The binder covers a mostly loop-built patch on the protein component of ribonuclease P from Bacteria candidate phyla, including the chain's C-terminal tail. It is a nanobody, and it meets this surface with CDR2 and CDR3. All structures here are modeled, so every effect on binding is a prediction rather than a measurement.

Target: MLPKKNRLTKKGDFERVSSKGNYFSFQNISLKTTSNNSSFPRIGFSIGKKISVKAINRNQIKRVLRESFQEHLPKIAEGVDIVVYFKKDNQSEKLIDSKKTAARVEKLLKKANLIQ

Starting design: QVQLQESGGGTVQPGGSLKLSCSAAPELTISKYVMGWFRQAPGQEREFVAGILRSGRLTYYADSVKGRFTISRDNAMNAVYLQMNSVKAEDTAVYYCAAKSSNTVRFDPSEFDYWGQGTQVTVSS

Backbone model:
């Protein structure tokens, strides 16, 4: 889905962004971001069992988020690592809304100064 | 010691064109920086004009100059440019070149670490 060069995959990179990154949130989506040593944005998703114990649900959440971020990829700043988090508002098991999520991702990226 | 130096300022008629240049000293390798042009008119705060990512892949413009001004960079020549077309009286200002190490697309003057001394652009009929 995301190009390989734009994927944040290594545990050490997730840990570095988690410890050093600046935090931004909008509604049920948040991210941390910090500089990297490459010229590419790299994006990783941290969706734990706290959101759902079912792997199929976590994978669906990751897929929707990934698609939403991919739409903005040509406009995202250079040389940044981004880790994305997701939070449900309540105990609802409703399916993730792709349209609402895409709108929230755009506002979150603007708030973080990662796109204009 | 001057690390960024603007040139190309002068007087131009409304509707005319002018190209500004910003040369960086050898110790300031601009390929490592996001670059910007700012301007300041008398009695006004310094305002953002245009910005460009390290590679030149993305450029950004204040609404007041969109479609009229073009920022570019030549990392091999260690230089940044501002092509000003269809100039207006309100473009009259001192223009500053600036560099920042932050990769965000935020262009507040406080984000920028290095500044040139400025070059005057005067638009008059």
């Amino acid at each position: 889905m995301l190009p390989k060069k734009n994927r944040l995959t290594k545990k050490g990179d997730f840990e570095r962004v988690s410890s050093k990154g600046n935090y931004f949130s909008f509604q049920n989506i948040s991210l941390k971001t910090t500089s990297n040593n490459s010229s590419f944005p790299r994006i990783g998703f941290s969706i734990g069992k706290k959101i759902s114990v079912k792997a199929i649900n976590r994978n669906q959440i990751k897929r929707v988020l990934r698609e939403s971020f991919q739409e903005h990829l040509p406009k995202i700043a250079e040389g940044v690592d981004i880790v994305v988090y997701f939070k449900k508002d309540n105990q609802s098991e409703k399916l993730i809304d792709s349209k609402k999520t895409a709108a929230r991702v755009e506002k979150l990226l603007k708030k973080a100064n990662l796109i204009q | 010691q001057v690390q960024l130096q603007e040139s190309g300022g002068g007087t131009v008629q409304p509707g005319g064109s002018l190209k500004l240049s910003c040369s960086a000293a050898p110790e300031l390798t601009i390929s490592k920086y996001v670059m910007g042009w700012f301007r300041q008119a008398p009695g006004q705060e310094r305002e953002f004009v245009a910005g460009i990512l390290r590679s030149g892949r993305l450029t950004y413009y204040a609404d007041s100059v969109k479609g009229r001004f073009t920022i570019s960079r030549d990392n091999a020549m260690n230089a940044v440019y501002l092509q000003m077309n269809s100039v207006k009286a309100e473009d009259t200002a001192v223009y500053y070149c600036a560099a920042k190490s932050s990769n965000t697309v935020r262009f507040d003057p406080s984000e920028f670490d290095y500044w040139g001394q400025g070059t005057q652009v005067t638009v008059s009929s």

Numbering runs sequentially along each chain, not by an antibody scheme. At the start, the binder's CDR2 lies along the target's P74 to E78, with S55 hydrogen-bonding to E78 and R57 forming a salt bridge with it. CDR3 spans from the target's E78 and G79 to its tail, N113 to Q116.

## Mutant 1: T104P

T104, in CDR3, only grazes the target's N113. Proline here is computed to be highly unfavorable, and the starting design remains the running best. The model can no longer place the binder with confidence. Proline restricts the backbone, so it may distort the loop just where the neighboring V105 pairs with the target's main chain.

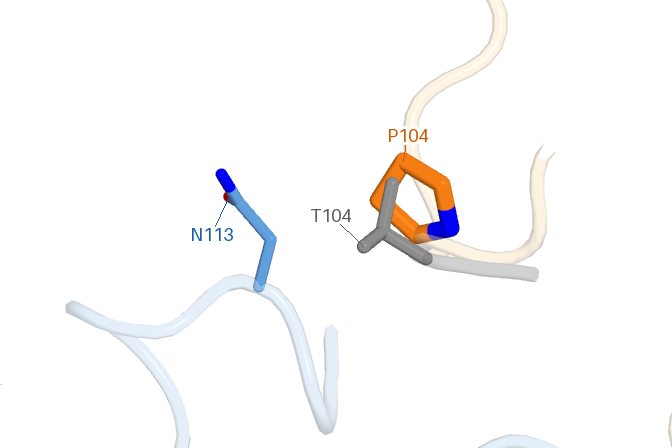
T104P near the target's N113, with the old side chain in gray, the new one in orange and target residues in blue. These views use one predicted model apiece and draw its polar contacts as dashes; only those that persist from model to model count as bonds in the text.

## Mutant 2: N103R

N103, in CDR3, rests against the target's E78 and hydrogen-bonds to the backbone of G79. The arginine mutant comes out ahead in the prediction and becomes the running best. R103 keeps the G79 bond, adds one to the target's N36 backbone, and lies against S35 and V80 instead of E78. Its length probably lets it bridge two target loops, with the guanidinium group donating to exposed carbonyls.

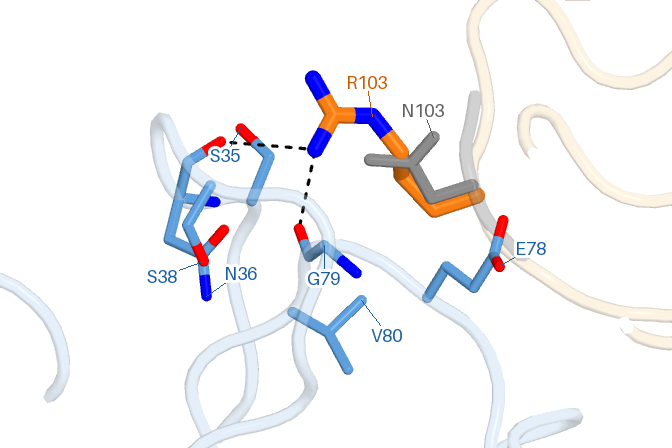
N103R with the target's S35, N36, E78, G79 and V80.

## Mutant 3: V105A

V105, in CDR3, sits against the target's A77, I115 and Q116 and forms a main-chain hydrogen bond with N113. Trimming it to alanine puts the mutant far behind in the prediction, with no reliable binding pose. Alanine could make the same backbone bond, so the likely loss is the nonpolar bulk that seats the loop against the tail.

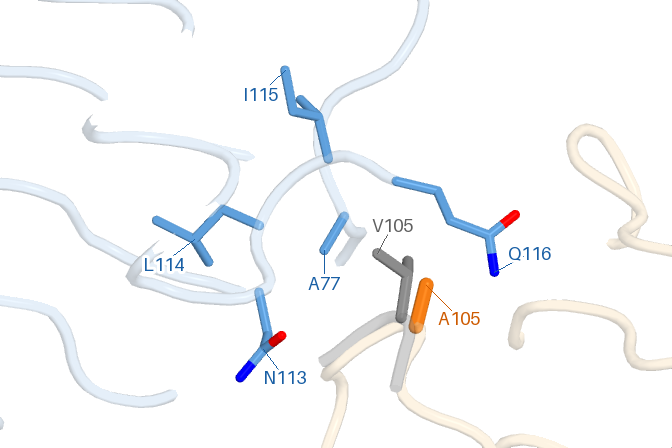
V105A laid onto the earlier design's pose, with the target's A77 and N113 to Q116.

## Mutant 4: L53F

L53, in CDR2, leans on the target's E78. The change to phenylalanine is computed to be strongly unfavorable. The ring reaches the target's A77 as well as E78, but the binder's R54 loses its backbone bond to E78, and R57 loses its bonds to the P74 and I76 backbone. The larger side chain seems to shift CDR2 out of its hydrogen-bonding position.

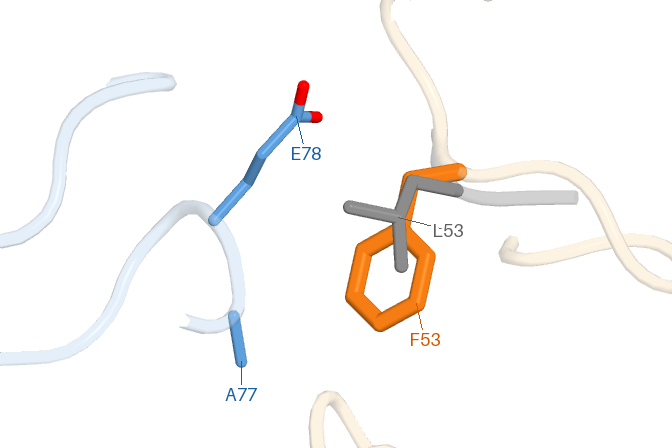
L53F beside the target's A77 and E78.

## Mutant 5: T104I

In the running best, T104 lies against the target's N113. With isoleucine there, the mutant falls far behind in the prediction, and its placement on the target is uncertain, leaving no contacts to interpret. Threonine and isoleucine both branch next to the backbone, so one possibility is that this spot cannot take a bulkier, wholly nonpolar version of that branch.

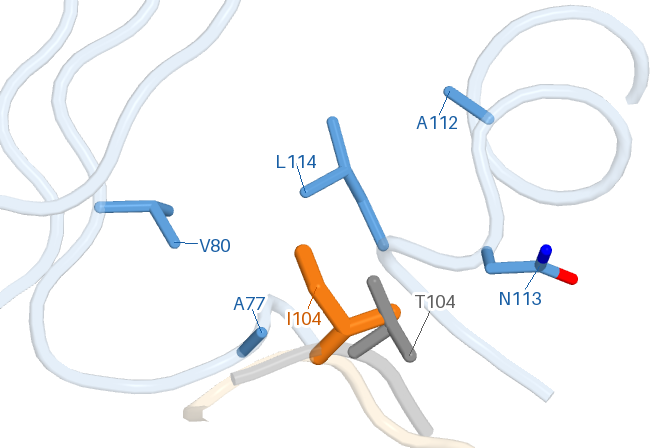
T104I with the target's A77, V80 and A112 to L114.

## Mutant 6: R106K

R106, in CDR3, also contacts the target's N113. Lysine is computed to be favorable, and the running best now carries N103R/R106K. K106 keeps both the positive charge and the N113 contact, while the binder's V105 loses touch with the target's A77. The contacts do not explain the gain, though a slimmer side chain may fit more easily.

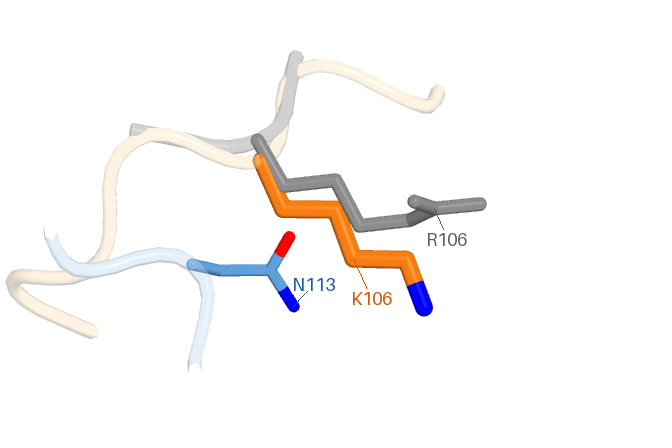
R106K beside the target's N113.

## Mutant 7: L58M

L58, in CDR2, rests on the target's K75. Methionine comes out behind in the prediction. M58 leaves K75 and only brushes P74, and the binder's R57 no longer lies closely against E78. Lysine has a long hydrocarbon stem, and leucine's forked end probably covers it better than a flexible, unbranched chain does.

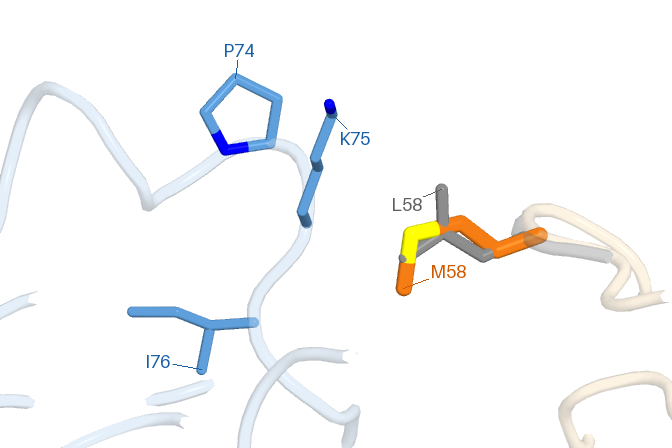
L58M with the target's P74, K75 and I76.

## Mutant 8: L53I

This change swaps L53, which lies against the target's E78, for its isomer. The result is computed to be unfavorable. I53 still touches E78, but the binder's R54 loses its backbone bond to that residue, and R57 loses its I76 bond and its close fit against E78. Since the volume is unchanged, the position of the branch probably matters for how CDR2 sits.

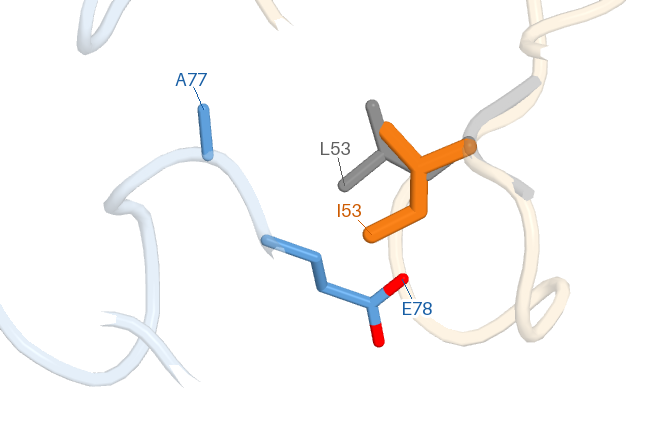
L53I next to the target's A77 and E78.

## Mutant 9: F107Y

F107, in CDR3, makes only glancing contact with the target's Q116. Adding a hydroxyl leaves the mutant far behind in the prediction. Y107 is just as distant a partner for Q116, and R57 merely loosens against the target's E78, which is too little to explain so large an effect. The phenyl ring may support the nanobody's own loop in a place that does not suit a polar group.

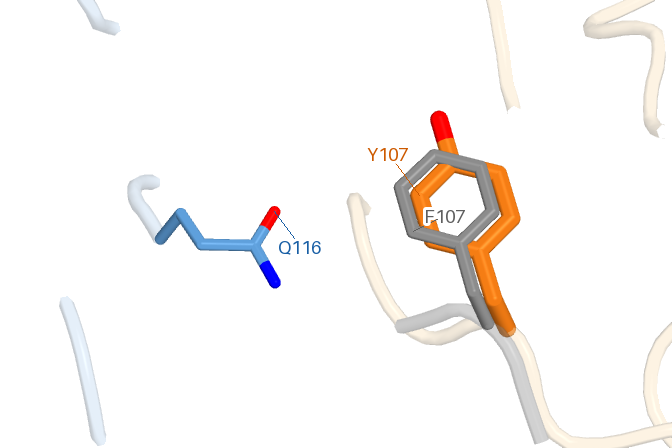
F107Y near the target's Q116.

## Mutant 10: R54L

R54, in CDR2, hydrogen-bonds to the backbone of the target's S38 and uses its own backbone to bond with E78. Leucine comes out ahead in the prediction, making N103R/R106K/R54L the running best. L54 keeps the E78 bond and settles against S39 and E78. The S38 bond is gone, as are R57's bond to the target's I76 and its close fit against E78, so none of these looks essential. A compact nonpolar contact is probably worth more here than an exposed hydrogen bond from a mobile arginine.

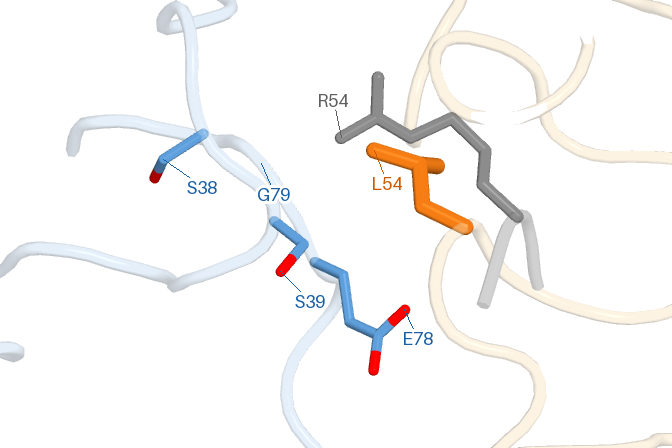
R54L with the target's S38, S39, E78 and G79.

## Mutant 11: E111D

E111, in CDR3, has no lasting contact with the target. Shortening it to aspartate is computed to be about neutral, and the change is not kept. D111 also stays clear of the target and carries the same charge, which is presumably why so little happens.

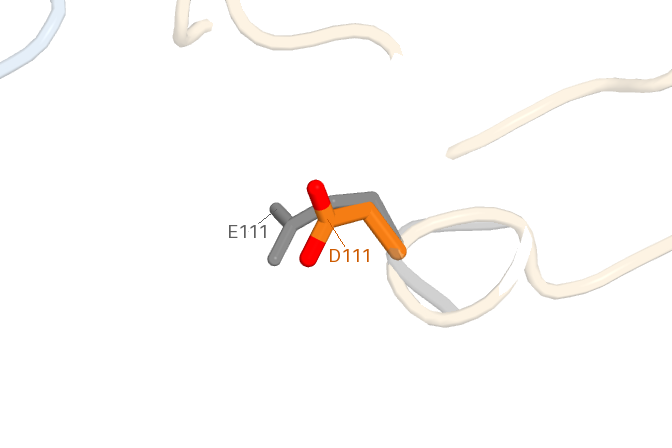
E111D, with no target residue close enough to be drawn.

## Mutant 12: L53N

Here L53, still against the target's E78, gives way to a polar residue of similar shape. The change is computed to be very unfavorable. N53 keeps the contact and even hydrogen-bonds to E78, but the binder's L54 comes away from the target's S39. The new bond may not repay the cost of taking an amide out of water. Together with the phenylalanine and isoleucine mutants, this suggests the position needs both leucine's shape and its nonpolar character.

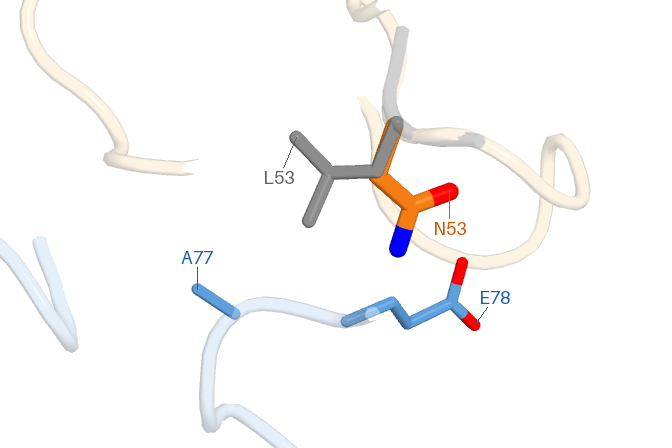
L53N with the target's A77 and E78.

## Mutant 13: T104L

T104, whose target partner is N113, is replaced by leucine. The mutant comes out roughly level in the prediction, so threonine stays. L104 touches the target's L114 as well as N113, for no evident gain. The contrast with isoleucine suggests that nonpolar bulk is acceptable as long as the branch lies farther from the backbone.

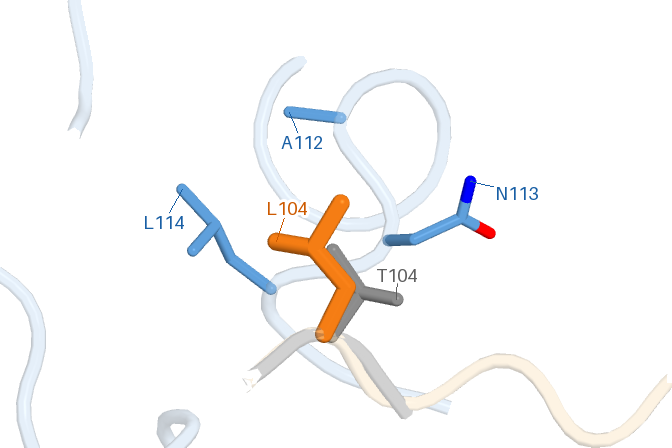
T104L beside the target's A112, N113 and L114.

## Mutant 14: L58V

L58, on the target's K75, is shortened to valine. This is computed to be unfavorable. V58 still touches K75, and the binder's T59 and Y60 gain hydrogen bonds to that residue, but R57 loses its bond to the target's P74 backbone. The shorter side chain may let CDR2 slide into an arrangement that is poorer overall despite the added bonds.

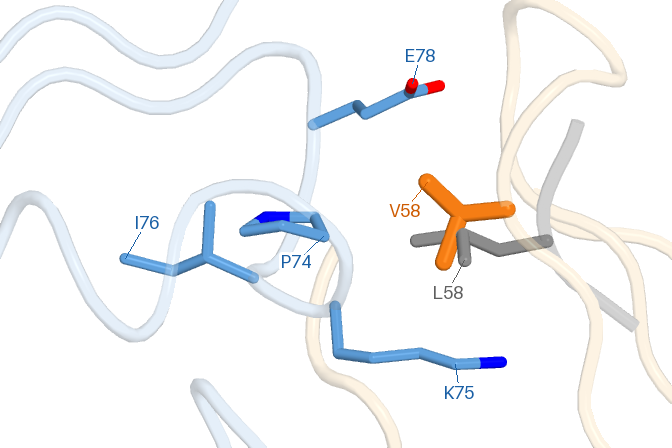
L58V with the target's P74, K75, I76 and E78.

## Mutant 15: V105R

V105 now lies against the target's I115 and Q116, with its main chain bonded to N113. Arginine lands far behind in the prediction. R105 keeps all of these contacts, touches the target's A77 and hydrogen-bonds to the K75 backbone, so lost contacts are not the explanation. A large charged group is probably costly to bury in this partly nonpolar site. Alanine also fared badly, which points to a medium-sized hydrophobic residue.

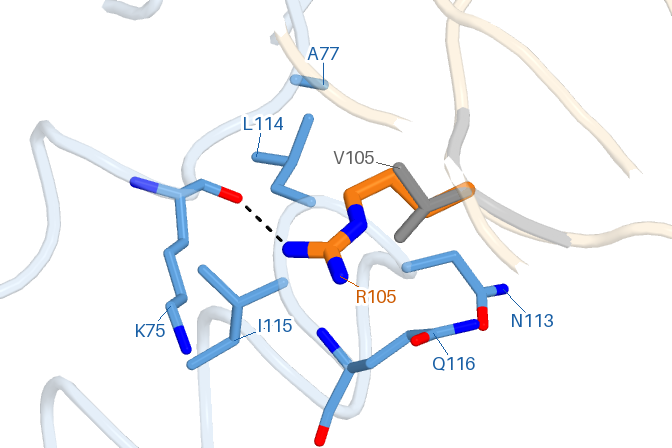
V105R among the target's K75, A77 and N113 to Q116.

## Mutant 16: R103G

R103 lies against the target's S35 and V80 and bonds to the backbone of N36 and G79. Removing its side chain is computed to be unfavorable. G103 only skims S35, A77, E78 and V80, and both hydrogen bonds disappear. The binder's R57 regains its I76 bond, evidently without making up the difference. This supports the idea that arginine's reach is what helps, although glycine may also loosen the loop.

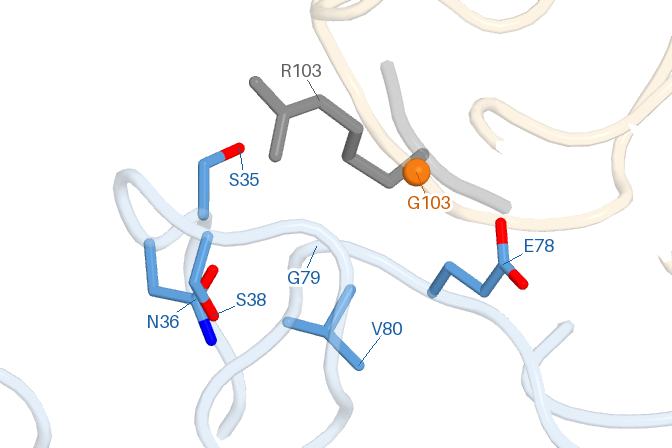
R103G with the target's S35, N36, E78, G79 and V80.

## Mutant 17: L58I

Isoleucine takes the place of L58 against the target's K75. In the prediction, the mutant comes out behind. I58 touches a wider area, taking in P74, K75 and E78, but the binder's R57 loses its bond to the P74 backbone, just as with valine. Branching near the backbone may disturb that neighbor. Methionine fell behind without such a branch, so leucine's particular fit on K75 probably counts too.

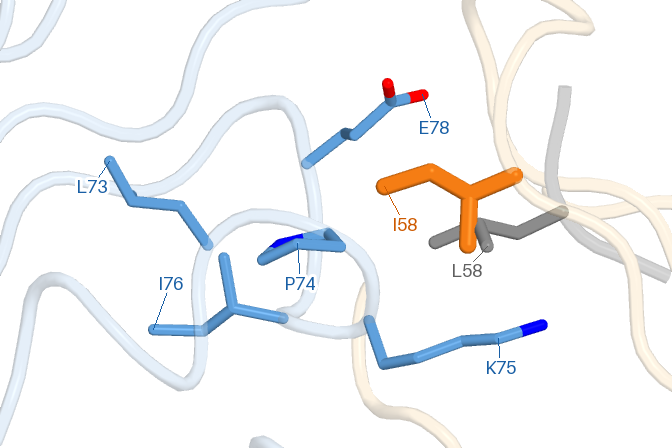
L58I alongside the target's L73 to I76 and E78.

## Mutant 18: T104N

T104, against the target's N113, becomes asparagine. The computed effect is close to neutral, and the change is not carried forward. N104 keeps the contact, and the binder's V105 gains a backbone bond to the target's Q116, with no net benefit. Asparagine and leucine share a branch point away from the backbone, so shape appears to matter more here than polarity.

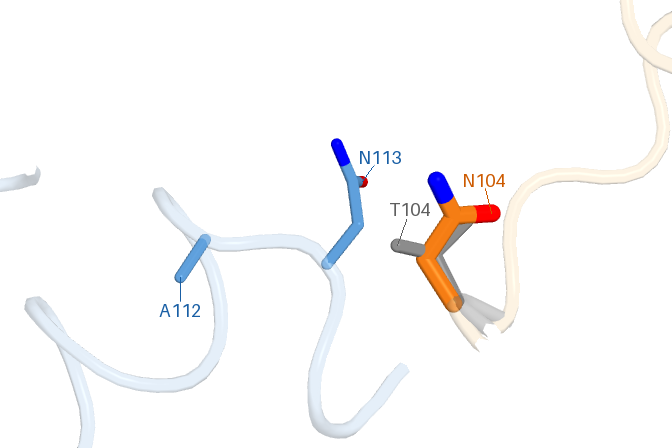
T104N near the target's A112 and N113.

## What this target wants

The best design overall carries R54L/N103R/R106K. It comes out far ahead of the start in the prediction, with a confidently modeled interface.

Final design: QVQLQESGGGTVQPGGSLKLSCSAAPELTISKYVMGWFRQAPGQEREFVAGILLSGRLTYYADSVKGRFTISRDNAMNAVYLQMNSVKAEDTAVYYCAAKSSRTVKFDPSEFDYWGQGTQVTVSS

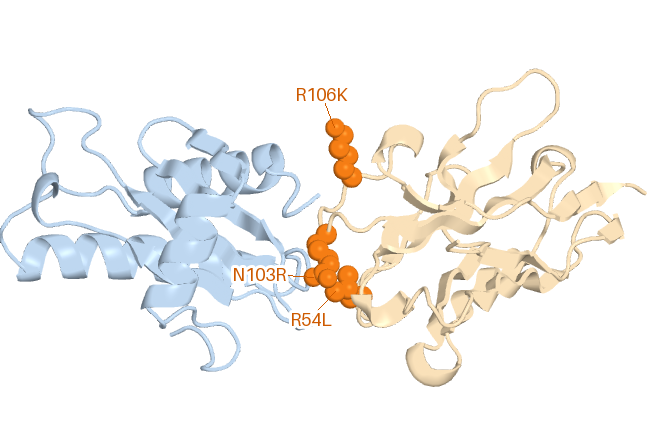
The whole final complex, with the target in pale blue, the binder in pale orange and the side chains that differ from the start as orange spheres.

The predictions favor a CDR2 built around the target's E78. The binder's S55 hydrogen-bonds to it, R57 forms a salt bridge with it while bonding to the P74 backbone, and Y60 reaches the target's Q116. None of those three was varied, so their importance is inferred from contacts alone. Leucine is preferred over everything tried at binder positions 53, 54 and 58, where it rests on the target's E78, S39 and K75.

In CDR3, the predictions favor a long hydrogen-bond donor at 103, with arginine bridging the target's N36 and G79. Position 105 wants a compact hydrophobic side chain against the target's I115 and Q116, with its backbone paired to N113. Lysine is preferred to arginine at 106, and phenylalanine to tyrosine at 107, for reasons the contacts leave open. Position 104 accepts threonine, leucine or asparagine, and 111 takes either acidic residue.

The models argue against proline or isoleucine at 104, a tiny or long charged residue at 105, glycine at 103, and the tested substitutes for leucine at 53 and 58, however conservative they look. Extra contacts alone are a poor guide, since several mutants gain hydrogen bonds and still come out behind in the prediction.